# Designing a minibinder against a Capnocytophaga DUF5018 protein

The site on this DUF5018 domain-containing protein from Capnocytophaga posed a mixed chemical problem. Its strands placed greasy side chains among charged ones, mostly positive, while its loops offered small polar groups and further positive charge. A binder had to cover the nonpolar patches without stranding the polar groups. Every structure and outcome here was computed, and none rests on a binding measurement.

Target sequence: MKRYILYALFAILAIGFNSCLKSNLEELPAFEENDVTNVDRVEYRFISDEISKASNQKIVKFINLTVNKKEINKTDKTVKIEVTVPAANSDFPIVERDKVSKANLTVILSVSTAARVFPIGDAPRLGTPGDWTNPHKYKIEAANGNTAEWTVEVTNVTK

Starting binder sequence: DMRYRVEQEGRKVSIQNLDTGKIVEIELSKGGLVSDSYIKDNKLYIEARLKNHLDLFPIPLEKFN

A model of the two together, with the target as the first chain:
């Protein structure tokens, strides 16, 4: 949808507010931290036959795995994650539960304030389904531009 | 290939084509908040997270050129 009127109005308001906000923010040093701070969740996602009326697409169901262990080592810049798959139920059919493995998981992490995360190589974008059979590397860039390379691994999936 | 910047807040996604300068704002009508937005396979995907599921809205990138 094109929002030329909204764009012009938003740009005017954003310039005004951003200028005031930028002035206040420019008085503060840029954040220097480039760490993983938490493992928020690990999900198994699968496509359902149910059609969303909003998107006219099949919906994607998500099943939260229990995060049994999250070892975040800021010195070694590693994250190691152990998860347990919940029991099957009416919303999580056994046929889908049987498919759960490291090869198709969605990992959601928290990082330092104002930091950005960039996958390295074939690492999946965090928060999307990916293959976690092997560890993945991520560049975490602090607001001040400093970078660190982190290695993230799902070490165990208990069914 | 063209370059894009995608930003999200609440129920909205803003995508800017950095080569043409065009900016398009997309707002979800009903059903959840934007939980993710990303470019993959020449499409903008907008993910809306609801209580029990996700709605995915694939939009071809050529619409933002």
């Amino acid at each position: 949808m094109k929002r030329y009127i909204l764009y012009a109005l938003f740009a005017i308001l954003a310039i005004g507010f951003n200028s005031c906000l930028k002035s206040n923010l420019e008085e503060l040093p840029a954040f220097e931290e480039n760490d993983v701070t938490n493992v928020d969740r690990v999900e198994y996602r699968f496509i359902s036959d149910e059609i969303s009326k909003a998107s006219n697409q099949k919906i994607v169901k998500f099943i939260n795995l229990t995060v049994n262990k999250k070892e975040i080592n800021k010195t070694d810049k590693t994250v190691k994650i152990e998860v347990t798959v919940p029991a099957a139920n009416s919303d999580f059919p056994i046929v889908e539960r049987d498919k759960v493995s490291k090869a198709n998981l969605t990992v959601i992490l928290s990082v330092s304030t104002a930091a950005r995360v960039f996958p390295i190589g074939d690492a999946p974008r965090l928060g999307t389904p990916g293959d976690w059979t092997n560890p993945h590397k991520y560049k975490i860039e602090a607001a001040n531009g400093n970078t660190a390379e982190w290695t993230v691994e799902v070490t165990n999936v208990t069914k | 290939d063209m370059r894009y910047r995608v930003e999200q807040e609440g129920r909205k996604v803003s995508i800017q084509n950095l080569d043409t300068g065009k900016i398009v704002e997309i707002e979800l009508s009903k059903g959840g908040l934007v939980s993710d937005s990303y470019i993959k396979d020449n499409k903008l995907y907008i993910e809306a997270r609801l209580k029990n599921h996700l709605d995915l809205f694939p939009i071809p990138l050529e619409k933002f050129n």

In the starting model, the binder's sixth strand, from His53 to Pro58, lay along the target between Ser52 and Phe62. Binder Asp36, Glu47 and Arg49 formed salt bridges with target Arg125, Arg45 and Glu43, respectively. Each candidate was built on, and compared with, the best design so far, called the working design.

## 1. Position 56

Asparagine in place of Leu56 was predicted to improve binding greatly. The leucine had rested against target Val60, whereas the asparagine only grazed target Ser55 and Gln57. The binder shifted, and its Asp55 gained a hydrogen bond to target Ser55. A smaller, polar side chain may have let the strand settle against this polar loop. The candidate became the working design.

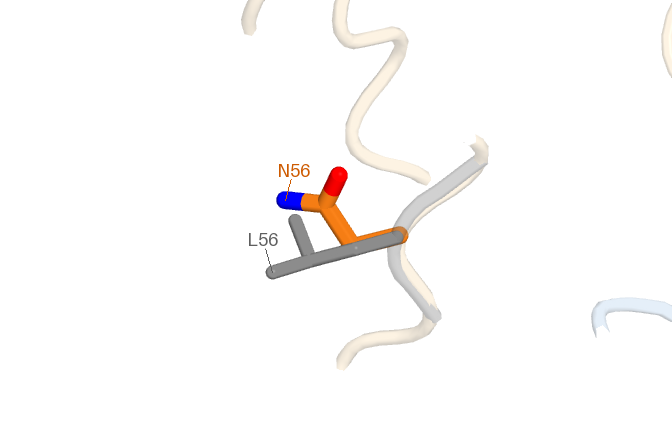
Asparagine (orange) in place of Leu56 (gray), with the old binder laid onto the new pose; target residues, blue in these close-ups, are too distant to appear here. Only one of the repeated predictions is pictured each time, with dashes for its possible hydrogen bonds; the text goes by what most predictions agree on, which may be fewer bonds.

## 2. Positions 49 and 55

Aspartate in place of Arg49, with threonine in place of Asp55, was predicted to be severely damaging. No reliable binding arrangement emerged. Arg49 had paired with target Glu43 and leaned on Phe62, despite sitting near the target's positive Arg41 and Arg45. Asp55 had hydrogen-bonded to target Ser52 and Ser55. Either change could have been responsible, and neither was kept.

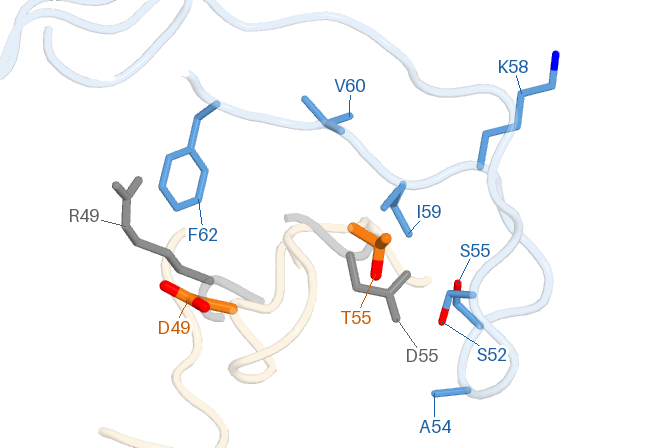
Aspartate 49 and threonine 55 laid onto the earlier pose, with target residues including Ser52, Ser55 and Phe62.

## 3. Positions 50 and 57

Combining methionine in place of Leu50 with aspartate in place of Phe57 was predicted to impair binding severely. The model could not place the binder with confidence. Leu50 had only brushed target Phe62, but Phe57 had covered target Ala54 and Ser55. Exchanging that broad ring for a small charged group was a plausible cause, though not separately tested. Both mutations were dropped.

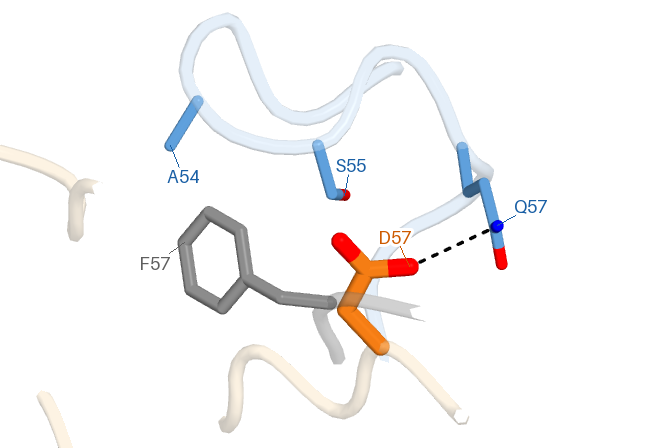
Aspartate in place of Phe57, with target Ala54, Ser55 and Gln57.

## 4. Positions 49 and 58

Tyrosine in place of Arg49 and alanine in place of Pro58 were together predicted to be highly damaging, and were discarded. The binder's placement again became uncertain. Tyrosine could not supply arginine's salt bridge to target Glu43, and alanine lacked the ring that had sat against target Gln57. Their separate effects remained unknown.

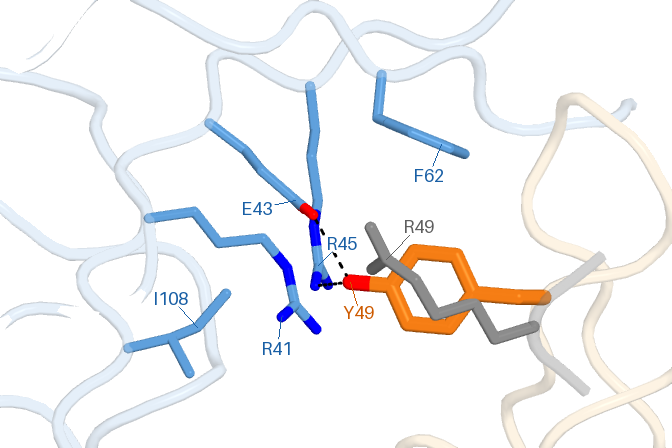
Tyrosine in place of Arg49, with target Arg41, Glu43, Arg45 and Phe62.

## 5. Position 58

On its own, glycine in place of Pro58 was predicted to impair binding. The contact with target Gln57 disappeared and the binder moved. Proline restricts the backbone and offers a nonpolar surface, while glycine does neither, so both rigidity and packing may have suffered. Proline stayed.

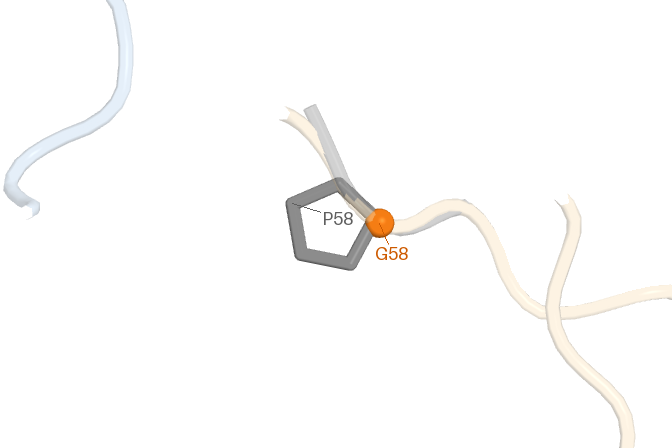
Glycine in place of Pro58, with the old binder laid onto the new pose and no target residue within drawing range.

## 6. Position 50

Proline in place of Leu50 was predicted to be damaging and was rejected. This loop position lost its faint touch on target Phe62, and neighboring Arg49 lost its packing there as the binder shifted. Binder Ser37 gained a backbone hydrogen bond to target Arg125, binder Tyr38 settled against that arginine, and binder Glu47 formed a salt bridge with target Arg45. These gains evidently did not compensate, perhaps because proline distorted the loop presenting Arg49.

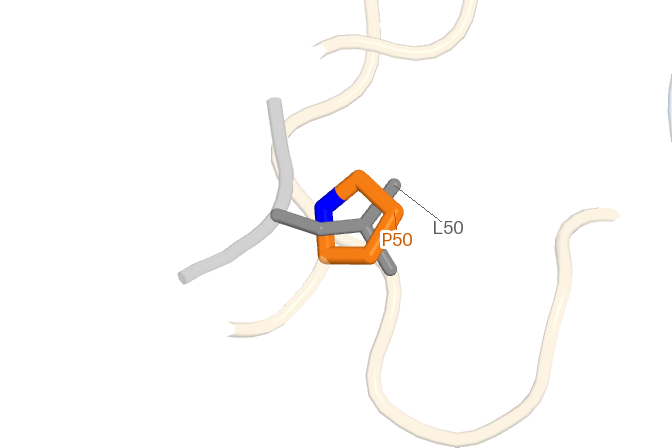
Proline in place of Leu50, with no target residue near enough to draw.

## 7. Position 3

Glutamate in place of Arg3 was predicted to be tolerated, with essentially no change. Although the binder moved, neither side chain held a lasting target contact, which may explain why reversing the charge mattered so little. The working design kept arginine.

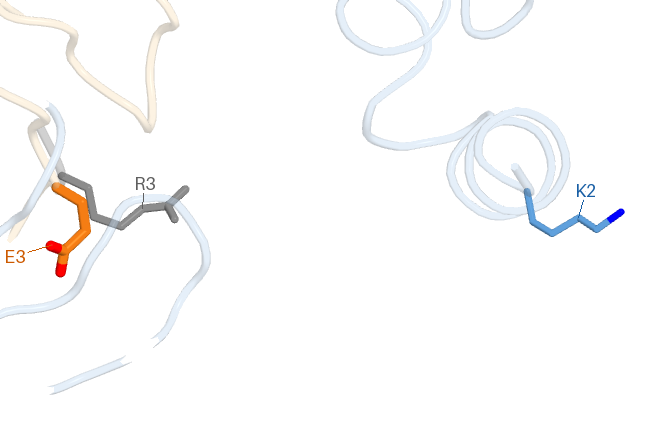
Glutamate in place of binder Arg3, with target Lys2.

## 8. Positions 5 and 8

Glutamine in place of Arg5, alongside tryptophan in place of Gln8, was predicted to be advantageous. The binder shifted, but neither of these first-strand positions touched the target consistently before or after. The contacts therefore did not explain the gain, and neither mutation could be credited alone. Both entered the working design.

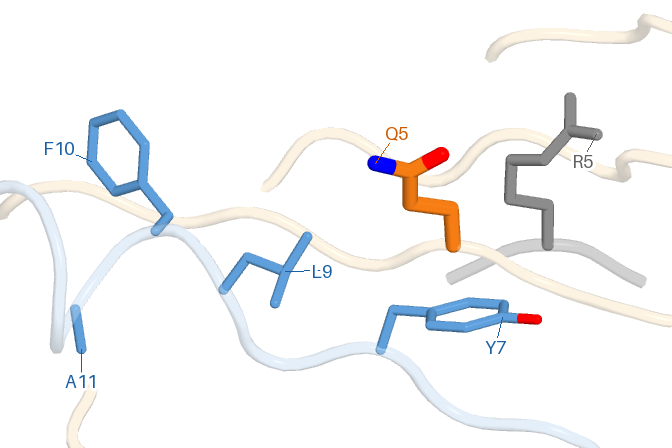
Glutamine in place of Arg5, with target Tyr7, Leu9, Phe10 and Ala11.

## 9. Position 42

With leucine in place of Asn42, binding was predicted to be severely impaired. The asparagine had made no persistent target contact, yet the candidate had no dependable docked structure. Asparagine can adopt turn geometries that leucine disfavors, so the binder's own loop may have been disturbed. Asn42 was retained.

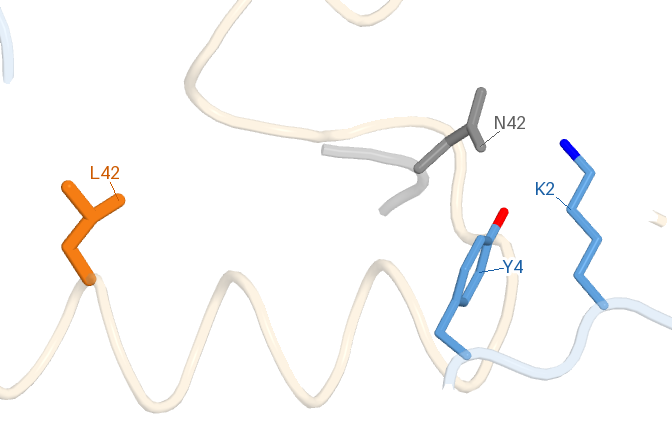
Leucine in place of Asn42, laid onto the earlier pose, with target Lys2 and Tyr4.

## 10. Position 2

Leucine in place of Met2 was predicted to be neutral. The binder shifted, but neither nonpolar residue engaged the target steadily, consistent with a position contributing little to the interface. The mutation was not carried forward.

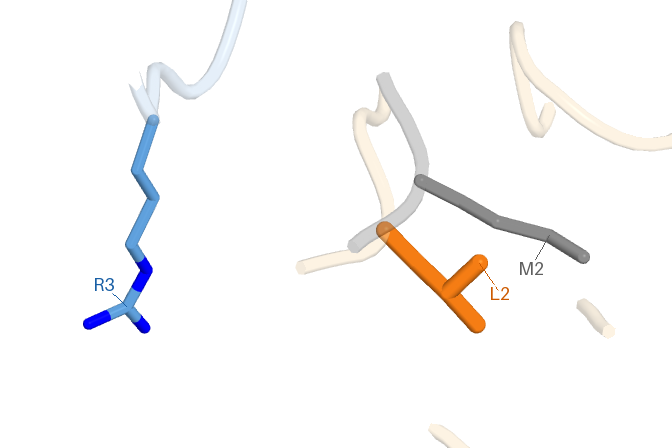
Leucine in place of Met2, with target Arg3.

## 11. Position 44

Alanine in place of Leu44 was predicted to be severely damaging. No trustworthy complex was obtained, although the leucine had lacked any stable target contact. A large hydrophobic residue on this fifth strand may have supported the binder's core, where alanine would leave a cavity. Leucine remained.

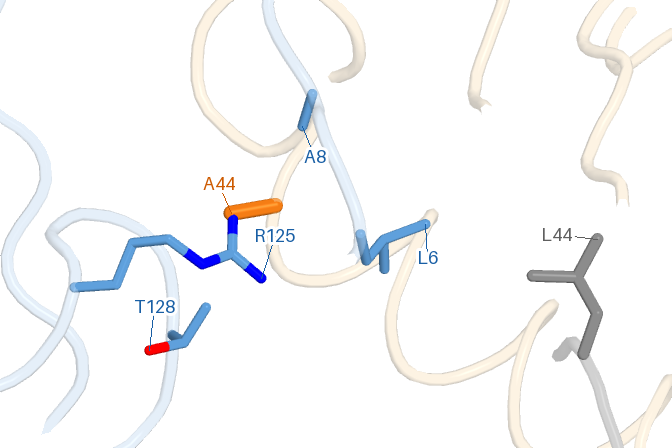
Alanine in place of Leu44, laid onto the earlier pose, with target Leu6, Ala8, Arg125 and Thr128.

## 12. Positions 5 and 37

Arginine in place of Gln5, paired with alanine in place of Ser37, was predicted to impair binding. Position 5 still made no regular target contact, position 37 lost its light touch on target Arg125, and the binder moved. The result fitted a preference for glutamine at position 5, but losing the serine hydroxyl could equally have mattered. The pair was set aside.

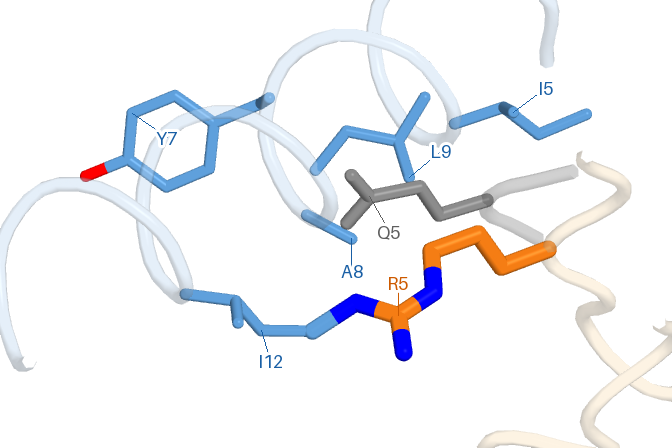
Arginine in place of Gln5, with target Ile5, Tyr7, Ala8, Leu9 and Ile12.

## 13. Positions 8 and 39

Glutamine in place of Trp8, together with valine in place of Ile39, was predicted to improve binding. The binder shifted without either position holding a target contact before or after, leaving the gain unexplained. Both mutations joined the working design. Position 8 thus returned to its starting residue, showing that tryptophan was dispensable in this combination.

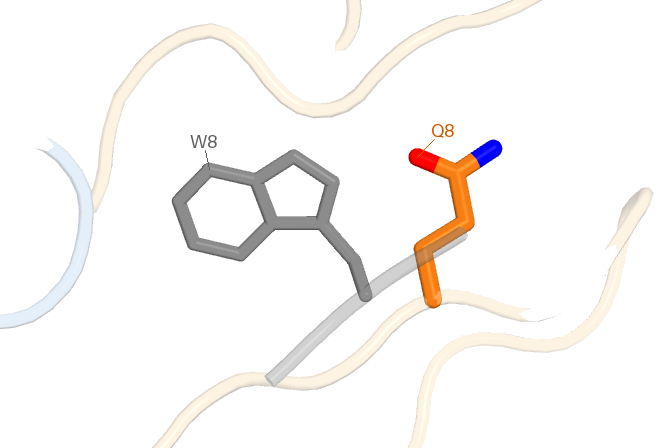
Glutamine in place of Trp8, with the old binder laid onto the new pose and no target residue close enough to show.

## 14. Position 52

Lysine in place of Asn52 was predicted to be tolerated, without a clear gain. The asparagine had skimmed target Lys61 and Phe62, while the lysine formed a salt bridge with target Asp91. Such a pair may only repay the cost of shedding water and restraining a flexible side chain. Asparagine was kept.

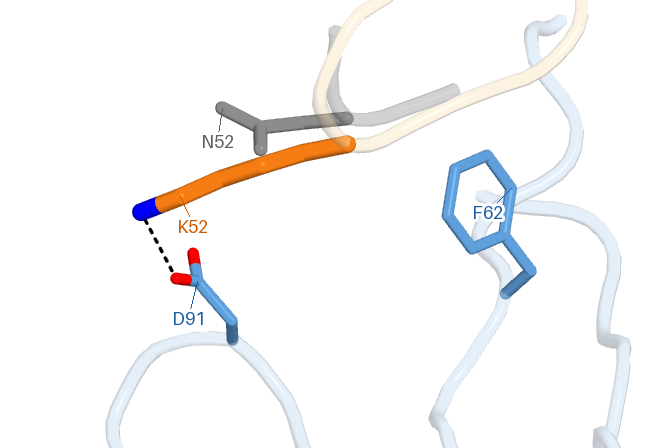
Lysine in place of Asn52, with target Phe62 and Asp91.

## 15. Positions 44 and 51

A candidate with lysine in place of Leu44 and glutamine in place of Lys51 was predicted to impair binding severely. It could not be positioned reliably. Lys51 had made only glancing contact with target Phe62, and Leu44 no steady contact. As with alanine at position 44, a disrupted core was plausible, though the second mutation prevented firm attribution. Neither was adopted.

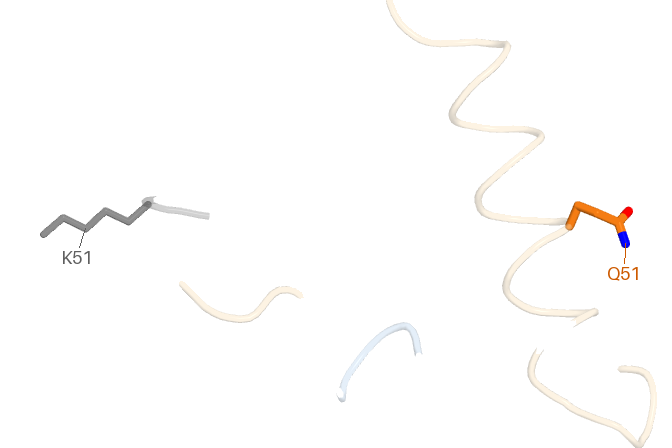
Glutamine in place of Lys51, laid onto the earlier pose, with no target residue in range.

## 16. Positions 34 and 49

Methionine in place of Val34, with lysine in place of Arg49, was predicted to be damaging and was not kept. The binder shifted, and position 34 remained without a steady target contact. Lysine still lay against target Phe62 and near positive Arg41, but lost the bridge to Glu43 and no longer approached Arg45. Arginine's longer reach and forked tip may have suited Glu43 better, although the methionine could also have contributed.

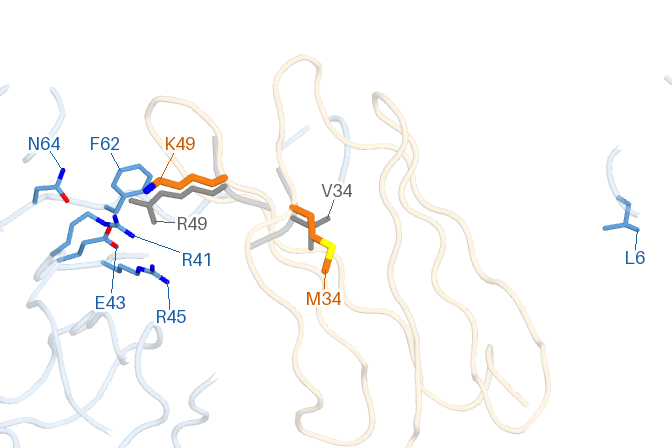
Lysine 49 and methionine 34, with target residues including Arg41, Glu43, Arg45 and Phe62.

## 17. Position 36

Isoleucine in place of Asp36 was predicted to impair binding. The aspartate's salt bridge with target Arg125 gave way to marginal contact with Arg125 and Thr128. This single change suggested that a negative partner served that arginine better than a hydrophobic one. Aspartate stayed.

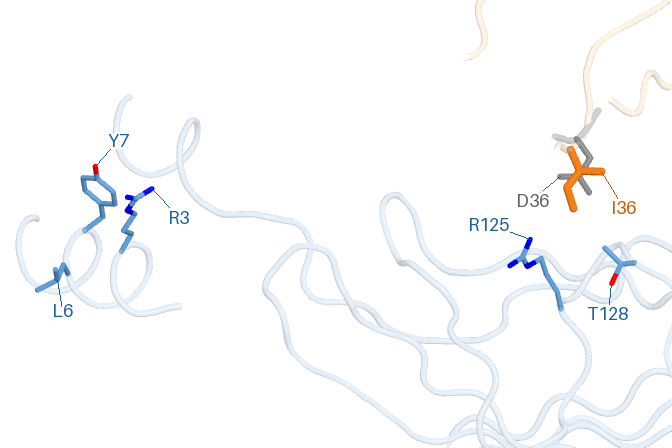
Isoleucine in place of Asp36, with target residues including Arg125 and Thr128.

## 18. Position 27

Asparagine in place of Glu27 was predicted to be tolerated, leaving binding about the same. Both residues merely brushed target Ala54, which offered no charge to pair with. The working design was unchanged.

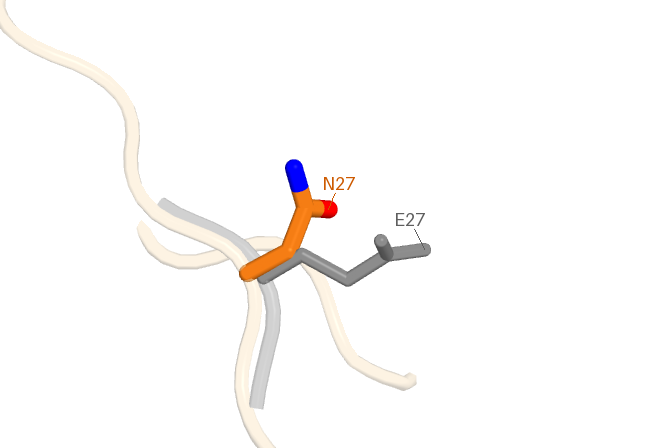
Asparagine in place of Glu27, with no target residue close enough to appear.

## What the target wanted

The best design was candidate 13, carrying glutamine in place of Arg5, valine in place of Ile39 and asparagine in place of Leu56. Its interface was modelled with confidence, and it was predicted to bind far better than the starting design.

Final binder sequence: DMRYQVEQEGRKVSIQNLDTGKIVEIELSKGGLVSDSYVKDNKLYIEARLKNHLDNFPIPLEKFN

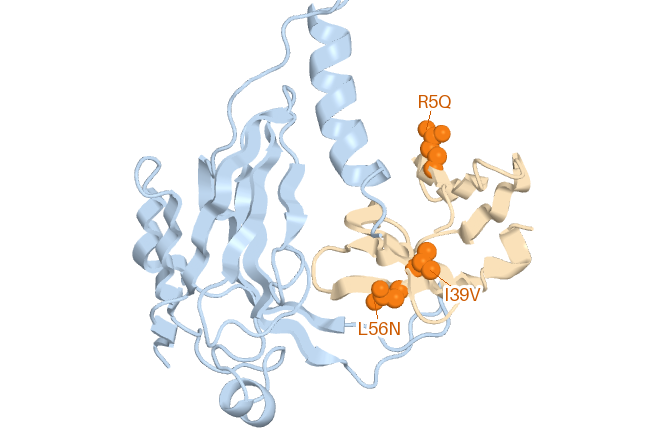
The final complex, with the target pale blue, the binder pale orange and side chains that differ from the start as orange spheres.

The predictions favored a binder whose sixth strand carried most of the interface. Its His53 rested on target Ile59, while its Leu54 covered target Arg45, Val60 and Phe62 and made a backbone-to-backbone hydrogen bond with Val60. Neither position was varied. Binder Asp55 hydrogen-bonded to target Ser52 and Ser55, and binder Asn56 made a backbone hydrogen bond to Ser55. Binder Phe57 covered target Ala54 and Ser55, and Pro58 met target Gln57.

Single mutations supported polar asparagine over leucine at position 56, rigid proline over glycine at 58, and acidic aspartate at 36, facing target Arg125. Support for aspartate at 55, an aromatic ring at 57, and arginine at 49 to reach target Glu43 and Phe62 was less direct, since those positions changed only alongside others.

The predictions argued against proline at binder position 50, leucine at 42, and a small or possibly charged residue at 44, where leucine may have supported the fold. An added salt bridge from position 52 offered no clear predicted benefit.